Shaping a minibinder against a bacterial HNH nuclease domain-containing protein

Target sequence: MQLILCSQCGLQIHRSPYQIARSSIFFCSNKCHTLYKYGPETIKKRFLSKIEKQSDGCWLWKGVKNRKGYGQFGIDSKMLSCHRVSWKLYRGELPAGVHVLHKCDVRNCVNPDHLFLGTNKDNVIDSVHKGRRSQGIQHFRAKLNPDKVRTIRKMFRSDKFLKIKIARHFEVAVGTIKAVLDGITWKHVE

Starting binder sequence: MSQEEELKRLIRRFFARLLRRARSPEERNAIQDLFEETWQLGVEEGDAETQRRLIRAFRRYFASQ

Backbone model:
Amino acid sequence: MQLILCSQCGLQIHRSPYQIARSSIFFCSNKCHTLYKYGPETIKKRFLSKIEKQSDGCWLWKGVKNRKGYGQFGIDSKMLSCHRVSWKLYRGELPAGVHVLHKCDVRNCVNPDHLFLGTNKDNVIDSVHKGRRSQGIQHFRAKLNPDKVRTIRKMFRSDKFLKIKIARHFEVAVGTIKAVLDGITWKHVE
Amino acid sequence: MSQEEELKRLIRRFFARLLRRARSPEERNAIQDLFEETWQLGVEEGDAETQRRLIRAFRRYFASQ
Repeated sequence: MQLILCSQCGLQIHRSPYQIARSSIFFCSNKCHTLYKYGPETIKKRFLSKIEKQSDGCWLWKGVKNRKGYGQFGIDSKMLSCHRVSWKLYRGELPAGVHVLHKCDVRNCVNPDHLFLGTNKDNVIDSVHKGRRSQGIQHFRAKLNPDKVRTIRKMFRSDKFLKIKIARHFEVAVGTIKAVLDGITWKHVE
Repeated sequence: MSQEEELKRLIRRFFARLLRRARSPEERNAIQDLFEETWQLGVEEGDAETQRRLIRAFRRYFASQ
């Protein structure tokens, strides 16, 4: 019998050489085994391994995606929306009937700073304003980023540029510029 | 139940079994990655023939258990 450590809590336990040859991890209890397999740190570590952080602040999902371009993440035997998982990891539990929406308009972004909550009514209105519900397949990266948003606001504040000319310059719809300027989108960027 | 919903049910059932048997976080992560890829290729990207073939394969597995 040899002394080894519980792989979860570090308590000393005794195992035979035969048992040690068959496994690299050991647990003092079923509780520690369960925490090791299903603990929140294990889930978070795997989640973070599938992110590529961009210079524009977005965290792009490197894992699998659904047909609409939203990232998907498996927990146990369930496929979950990555942006909802990100919210739970960094912000807390989600109320019933609440959707997690993107400030950045990047469907596979999971940066919690780029996420906000809305109701079904807000989700439909936001989708229509951004054009996502009525349009075909879109690129998963946003046409805008924090620097472009700051520039849009600076150009408008100068009174030298009409909204339609700003929209043309950034190759976005004029409604997108209106949403940025009205503070409906990109609220976290000054 | 549609063909795609039947495939989803079989995939979830199969991978739930594998996850219960996992012995390490490394094995669990590999099973989760395989679940995600299987789902993407079969459910999100698979055509009707691919889905039928996968359903038949899963059904043979479960019948053997």

The target was a bacterial HNH nuclease domain-containing protein, and the binder was a helical miniprotein of 65 residues. The site combined a helical patch of the target, including Tyr38, Arg46 and Lys50, with the strands and loops running from Val64 to Arg67 and from Gln72 to Met79. The binder met it mainly through its second helix. All structures and changes in binding described here were computed, not measured. Each round made one or more swaps in the working design, the best sequence up to that point, and was judged against it.

Round 1 changed phenylalanine 35 to isoleucine and glutamate 44 to lysine, which was predicted to disfavor binding heavily. In the binder's second helix, Phe35 had lain against the target's Gly74, Ser77, Lys78 and Met79, while Glu44 had hydrogen-bonded with the target's Arg67. The variant could not be placed reliably on the target. Losing a broad ring and bringing a positive charge near an arginine were both plausible causes, and neither swap was kept.

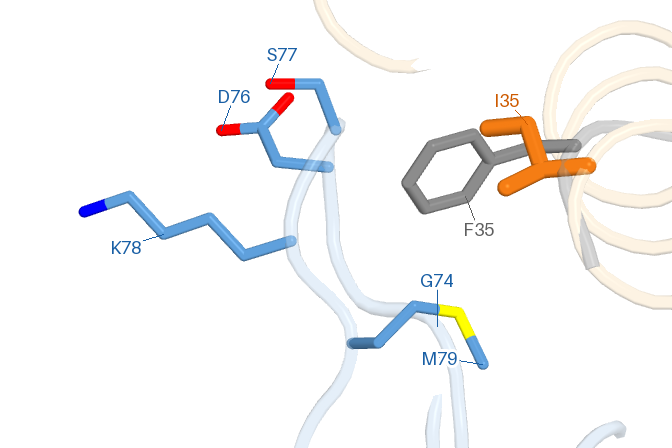
Phenylalanine 35 to isoleucine beside the target's Gly74, Ser77, Lys78 and Met79, with the old side chain gray, the new one orange and target residues blue. Throughout, dashed lines are the polar contacts of just the one model drawn; the text goes by what most predictions agree on, which may be fewer bonds.

Round 2 tried serine 24 to histidine, and the predicted verdict was neutral. This binder loop position had made no lasting contact, and the histidine reached the target's Ile25. Meanwhile the binder's Arg28 came close to the target's Lys37, a like charge that may have offset any benefit. The serine stayed.

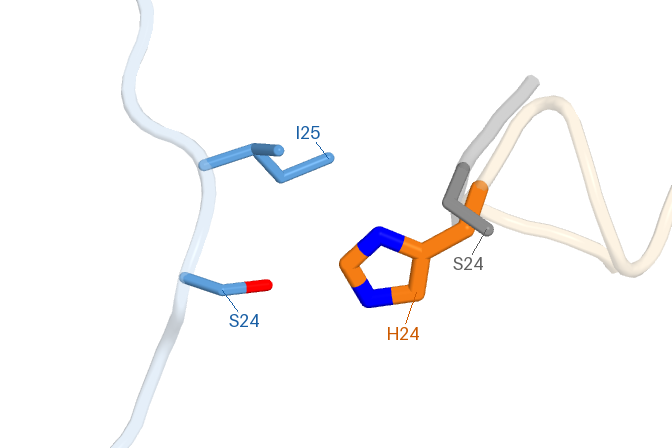
Serine 24 to histidine, with the target's Ser24 and Ile25.

In round 3, the leucine 19 to isoleucine variant was predicted to bind about as well as the working design. Both side chains rested against the target's Asp76 from the binder's first helix, so the contact apparently tolerated different branching at the same size. Leucine was retained.

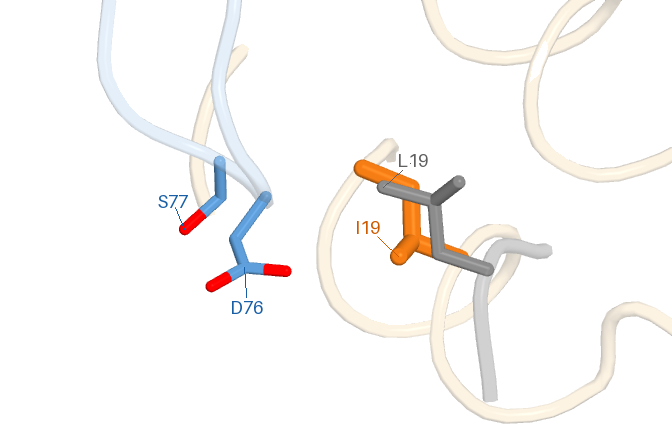
Leucine 19 to isoleucine, with the target's Asp76 and Ser77.

Round 4 combined arginine 12 to glutamine with glutamate 37 to arginine, and the pair favored binding in the prediction. Before and after, binder position 12 in the first helix only grazed the target's Ser77, and position 37 in the second only grazed its Val64. Those contacts did not explain the gain, although a hydrogen bond appeared elsewhere, between the binder's Glu44 and the target's Gln72. Both swaps entered the working design.

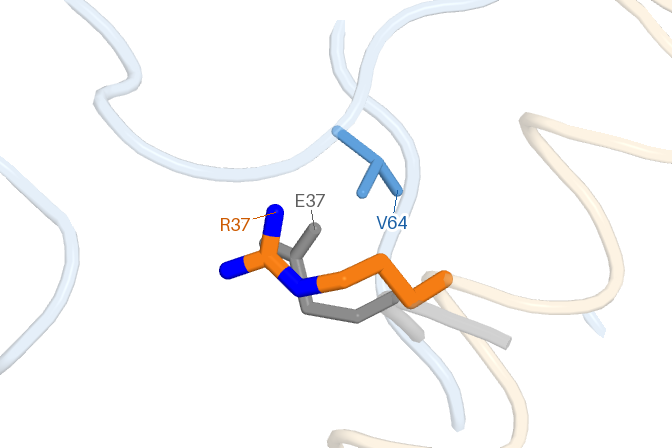
Glutamate 37 to arginine, with the target's Val64.

Round 5 tested asparagine 29 to tyrosine with glutamate 36 to aspartate, and the computed result was a draw. In the binder's second helix, Tyr29 kept the contact with the target's Arg46 and added a hydrogen bond to its Ser49. The shorter Asp36 still paired with the target's Arg46 and hydrogen-bonded to its Gly74 backbone, but lost the salt bridge to Lys50 and the packing against Phe73 and Gly74. A gain and a loss may have cancelled, and neither swap was adopted.

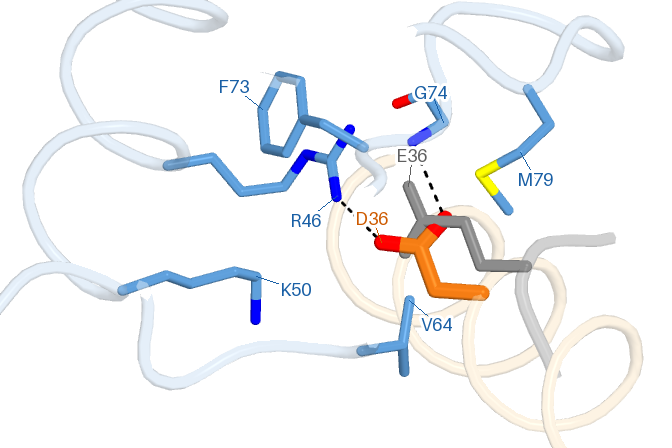
Glutamate 36 to aspartate, with the target's Arg46, Lys50, Val64, Phe73, Gly74 and Met79.

In round 6, glutamine 32 to asparagine gave what was probably an equally good binder, according to the model. Gln32, in the binder's second helix, had touched the target's Arg46, Ile75 and Asp76. The shorter amide packed against Arg46 and Gly74 and preserved the hydrogen bond to the Asp76 backbone, which may have been enough. Glutamine remained.

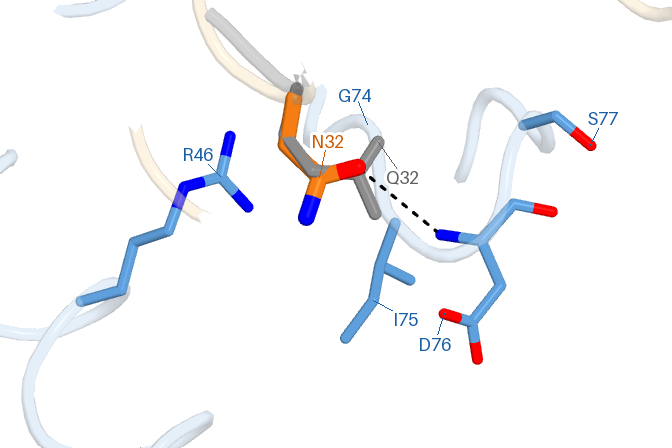
Glutamine 32 to asparagine, with the target's Arg46, Gly74, Ile75 and Asp76.

Round 7 applied leucine 19 to glycine and glutamate 44 to leucine, which together were predicted to disfavor binding. Without a side chain, binder position 19 left the target's Asp76 and only brushed its Tyr38. Leu44 still touched the target's Asn66, but the hydrogen bonds to Arg67 and Gln72 were gone, as was the salt bridge from the binder's Arg28 to the target's Asp76. New hydrogen bonds to the target's Ser77 apparently did not compensate, and both swaps were dropped.

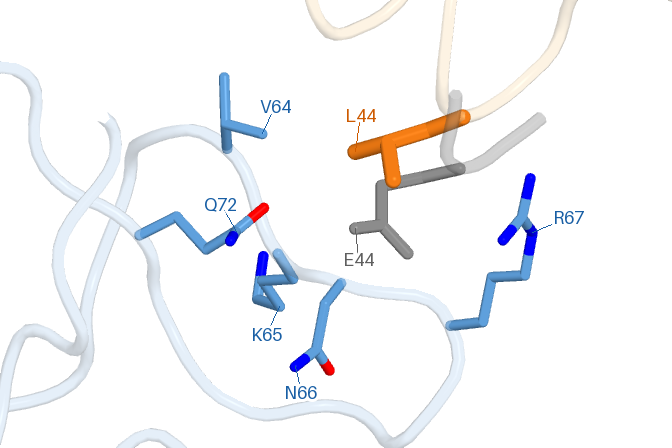
Glutamate 44 to leucine, with the target's Asn66, Arg67 and Gln72.

Round 8 tried phenylalanine 35 to proline, and the predicted verdict was a large loss. No dependable bound arrangement emerged. Proline removed the ring that had covered the target's Gly74 and Ser77 to Met79, and it also lacks the backbone hydrogen that a helix needs. The damage could therefore have come from lost packing, a distorted helix or both. Phenylalanine stayed.

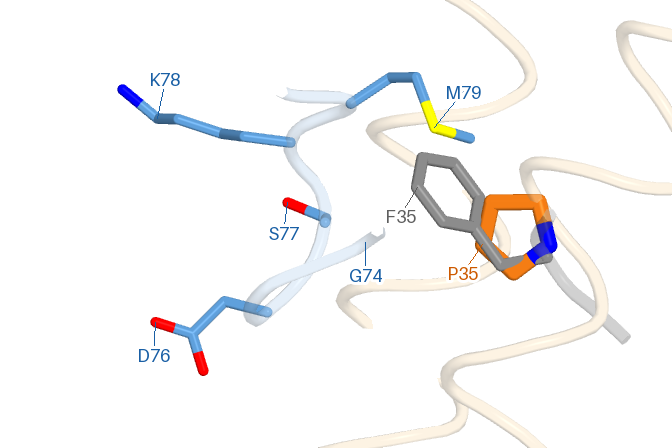
Phenylalanine 35 to proline, laid onto the earlier design's pose, with the target's Gly74, Ser77, Lys78 and Met79.

In round 9, the variant with leucine 19 to glutamine and glutamine 32 to tyrosine was predicted to be the weaker binder. The binder's Gln19 gave up the target's Asp76 and made a backbone hydrogen bond to its Lys37. Tyr32 held on to the target's Arg46 and the Asp76 backbone, but two salt bridges disappeared, from the binder's Arg28 to Asp76 and from its Asp33 to Arg46. The bulky ring or the loss of leucine may have shifted the fit. Neither swap was kept.

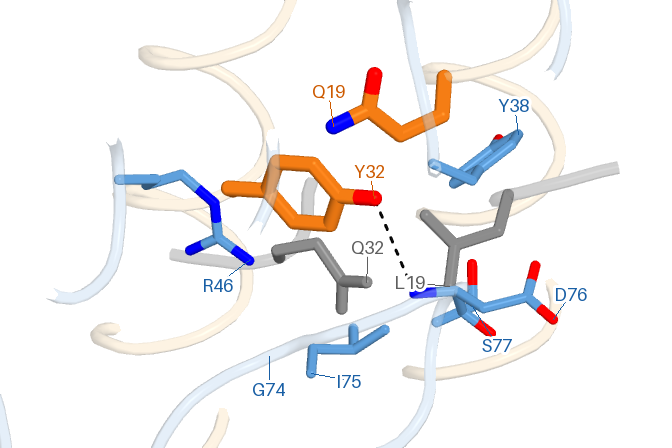
Glutamine 32 to tyrosine and leucine 19 to glutamine, with the target's Tyr38, Arg46, Gly74, Ile75 and Asp76.

Round 10 changed glutamine 32 to glutamate, a swap predicted to favor binding. The new side chain still packed against the target's Arg46 and Ile75 and hydrogen-bonded to the Asp76 backbone, although the binder's Arg28 lost its salt bridge to Asp76. Because the shape hardly changed, the likely advantage was a negative charge near the target's positive Arg46, even though no new salt bridge appeared. Glu32 joined the working design.

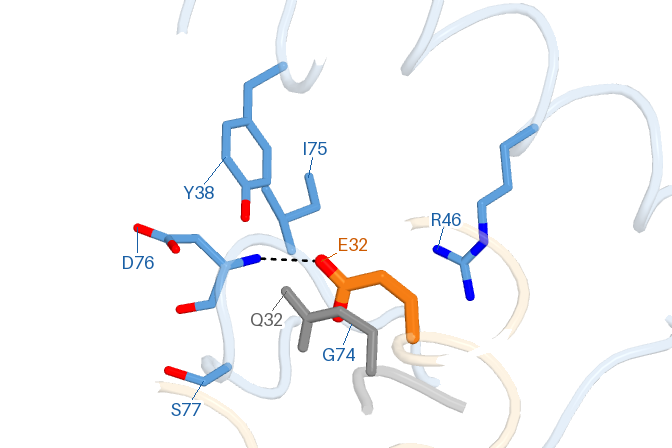
Glutamine 32 to glutamate, with the target's Arg46, Ile75 and Asp76.

Round 11 tested serine 24 to glycine, and the computed effect was neutral. The glycine only skimmed the target's Ile25, Tyr36 and Lys37, while the binder's Arg28 moved near the like-charged Arg46 of the target. With both histidine and glycine tolerated, this loop position seemed to contribute little, and serine was left in place.

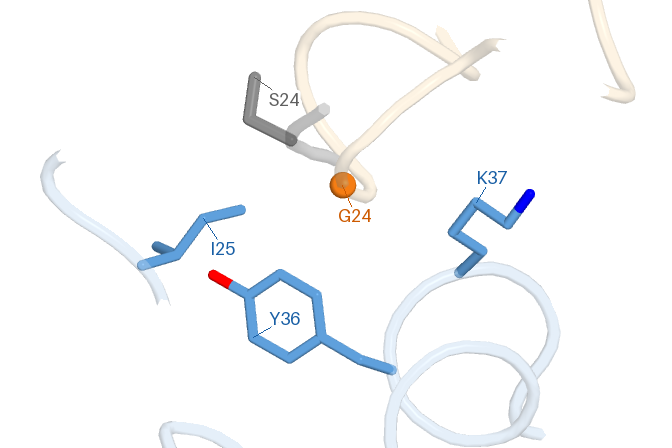
Serine 24 to glycine, with the target's Ile25, Tyr36 and Lys37.

In round 12, arginine 37 to methionine with glutamate 44 to aspartate gave a variant expected to bind more weakly than the working design. Binder position 37 remained at the fringe, by the target's Val64. Asp44 kept the charge and its own backbone hydrogen bond to the target's Arg67, but lost the bonds to the Arg67 backbone and to Gln72. Shorter reach was a reasonable explanation, though the loss of the binder's Arg37 could also have mattered. Both swaps were discarded.

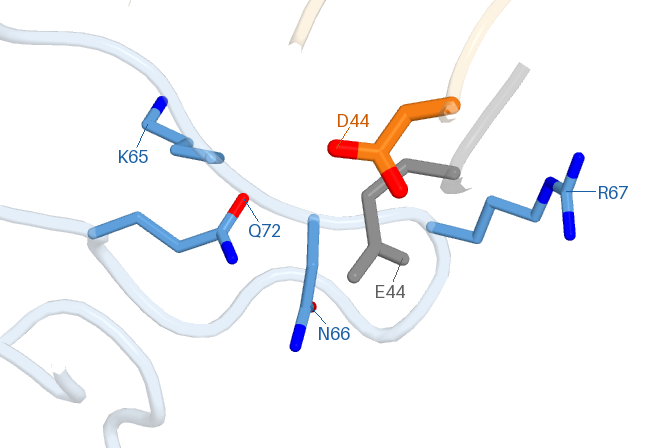
Glutamate 44 to aspartate, with the target's Asn66, Arg67 and Gln72.

Round 13 changed tryptophan 39 to leucine, which disfavored binding in the model. Leucine still touched the target's Met79 from the binder's second helix. However, the binder's Phe35 lost its own contact with Met79, and Glu44 lost its hydrogen bond to the target's Gln72. The large indole ring had probably helped seat its neighbors, and it was retained.

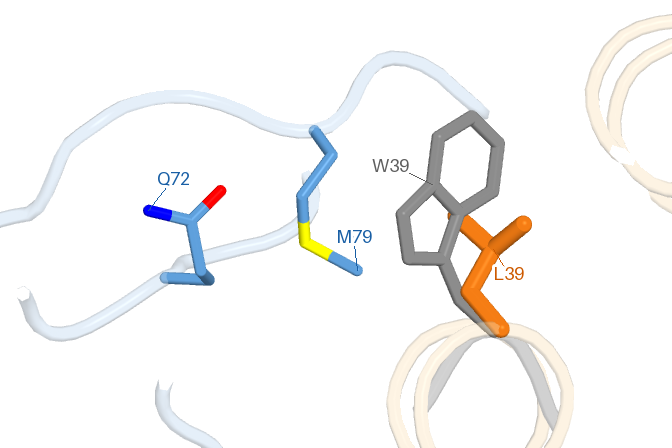
Tryptophan 39 to leucine, with the target's Gln72 and Met79.

Round 14 tried arginine 23 to leucine, proline 25 to phenylalanine, glutamate 32 to asparagine and phenylalanine 35 to tyrosine. The predicted verdict was a severe loss, with no trustworthy placement of the binder. Its loop residue Arg23 had scarcely reached the target's Ile25, and Pro25 had rested on the target's Tyr36. Asn32 gave up the charge gained earlier, while Tyr35 added a hydroxyl to a closely packed ring. No single swap could be blamed, and none was kept.

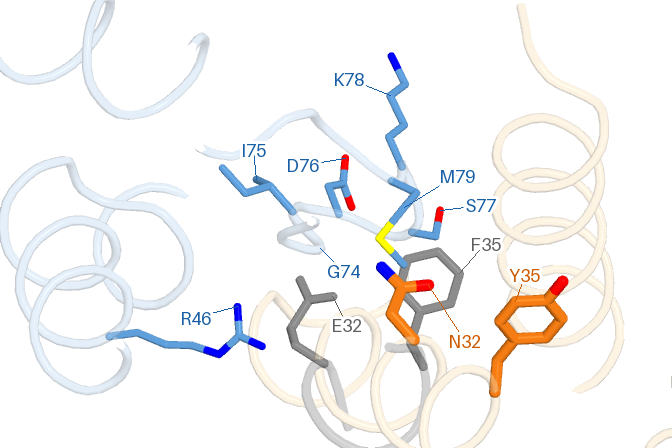
Glutamate 32 to asparagine and phenylalanine 35 to tyrosine, laid onto the earlier design's pose, with the target's Arg46, Gly74 to Asp76 and Met79.

In round 15, the variant with proline 25 to valine, asparagine 29 to isoleucine, glycine 46 to alanine and serine 64 to alanine was predicted to be the stronger binder. The binder's Val25 left the target's Tyr36 and lightly touched its Thr42. Ile29 packed against the target's Arg46, whose hydrocarbon stem could suit a nonpolar neighbor, and the binder's Arg28 regained its salt bridge to the target's Asp76. The two alanines, in a loop and the third helix, made no steady contact, so any effect was probably on the binder's own fold. The credit could not be divided, and all four were carried forward.

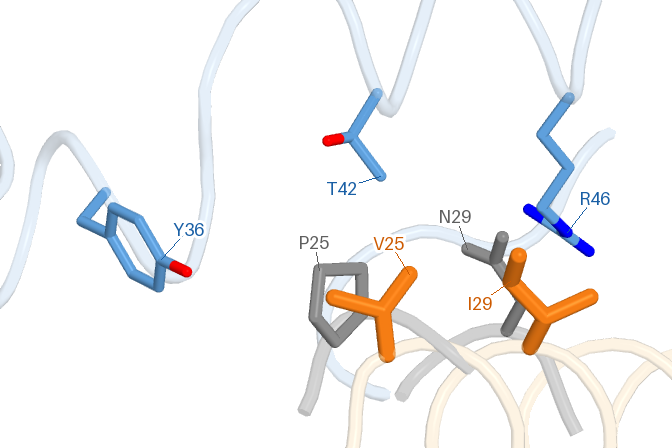
Proline 25 to valine and asparagine 29 to isoleucine, with the target's Tyr36, Thr42 and Arg46.

That variant was the best overall, with a confidently modelled interface and far better predicted binding than the start. It carried Gln12, Val25, Ile29, Glu32, Arg37, Ala46 and Ala64.

Final binder sequence: MSQEEELKRLIQRFFARLLRRARSVEERIAIEDLFERTWQLGVEEADAETQRRLIRAFRRYFAAQ

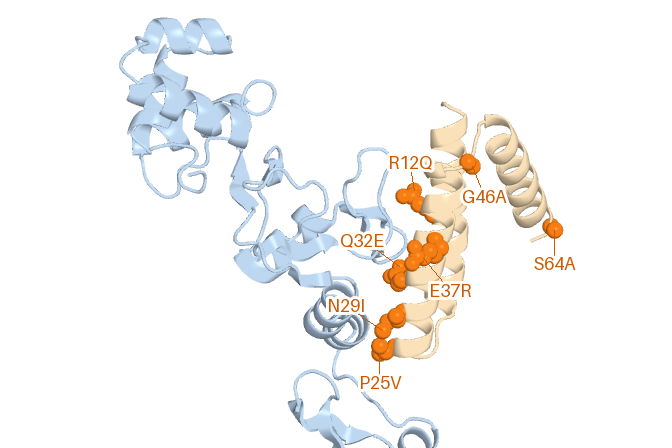
The whole final complex, with the target pale blue, the binder pale orange and the side chains that differ from the start as orange spheres.

The predictions favored a binder helix with acids at positions 32, 33 and 36 facing the target's Arg46 and Lys50, and with Phe35 and Trp39 covering the surface around its Met79. They also favored a glutamate at 44, long enough to hydrogen-bond with the target's Arg67 and Gln72, and leucine or isoleucine at 19 against its Asp76, although the losses at both positions came only in combined swaps. The binder's Glu4 and Arg28 supplied salt bridges to the target's Arg67 and Asp76 but, like Asp33, were never varied. Position 24 was permissive. The predictions argued against shrinking Trp39, putting proline at 35 or removing the charge at 32, and more tentatively against any other replacement of Phe35 or Glu44.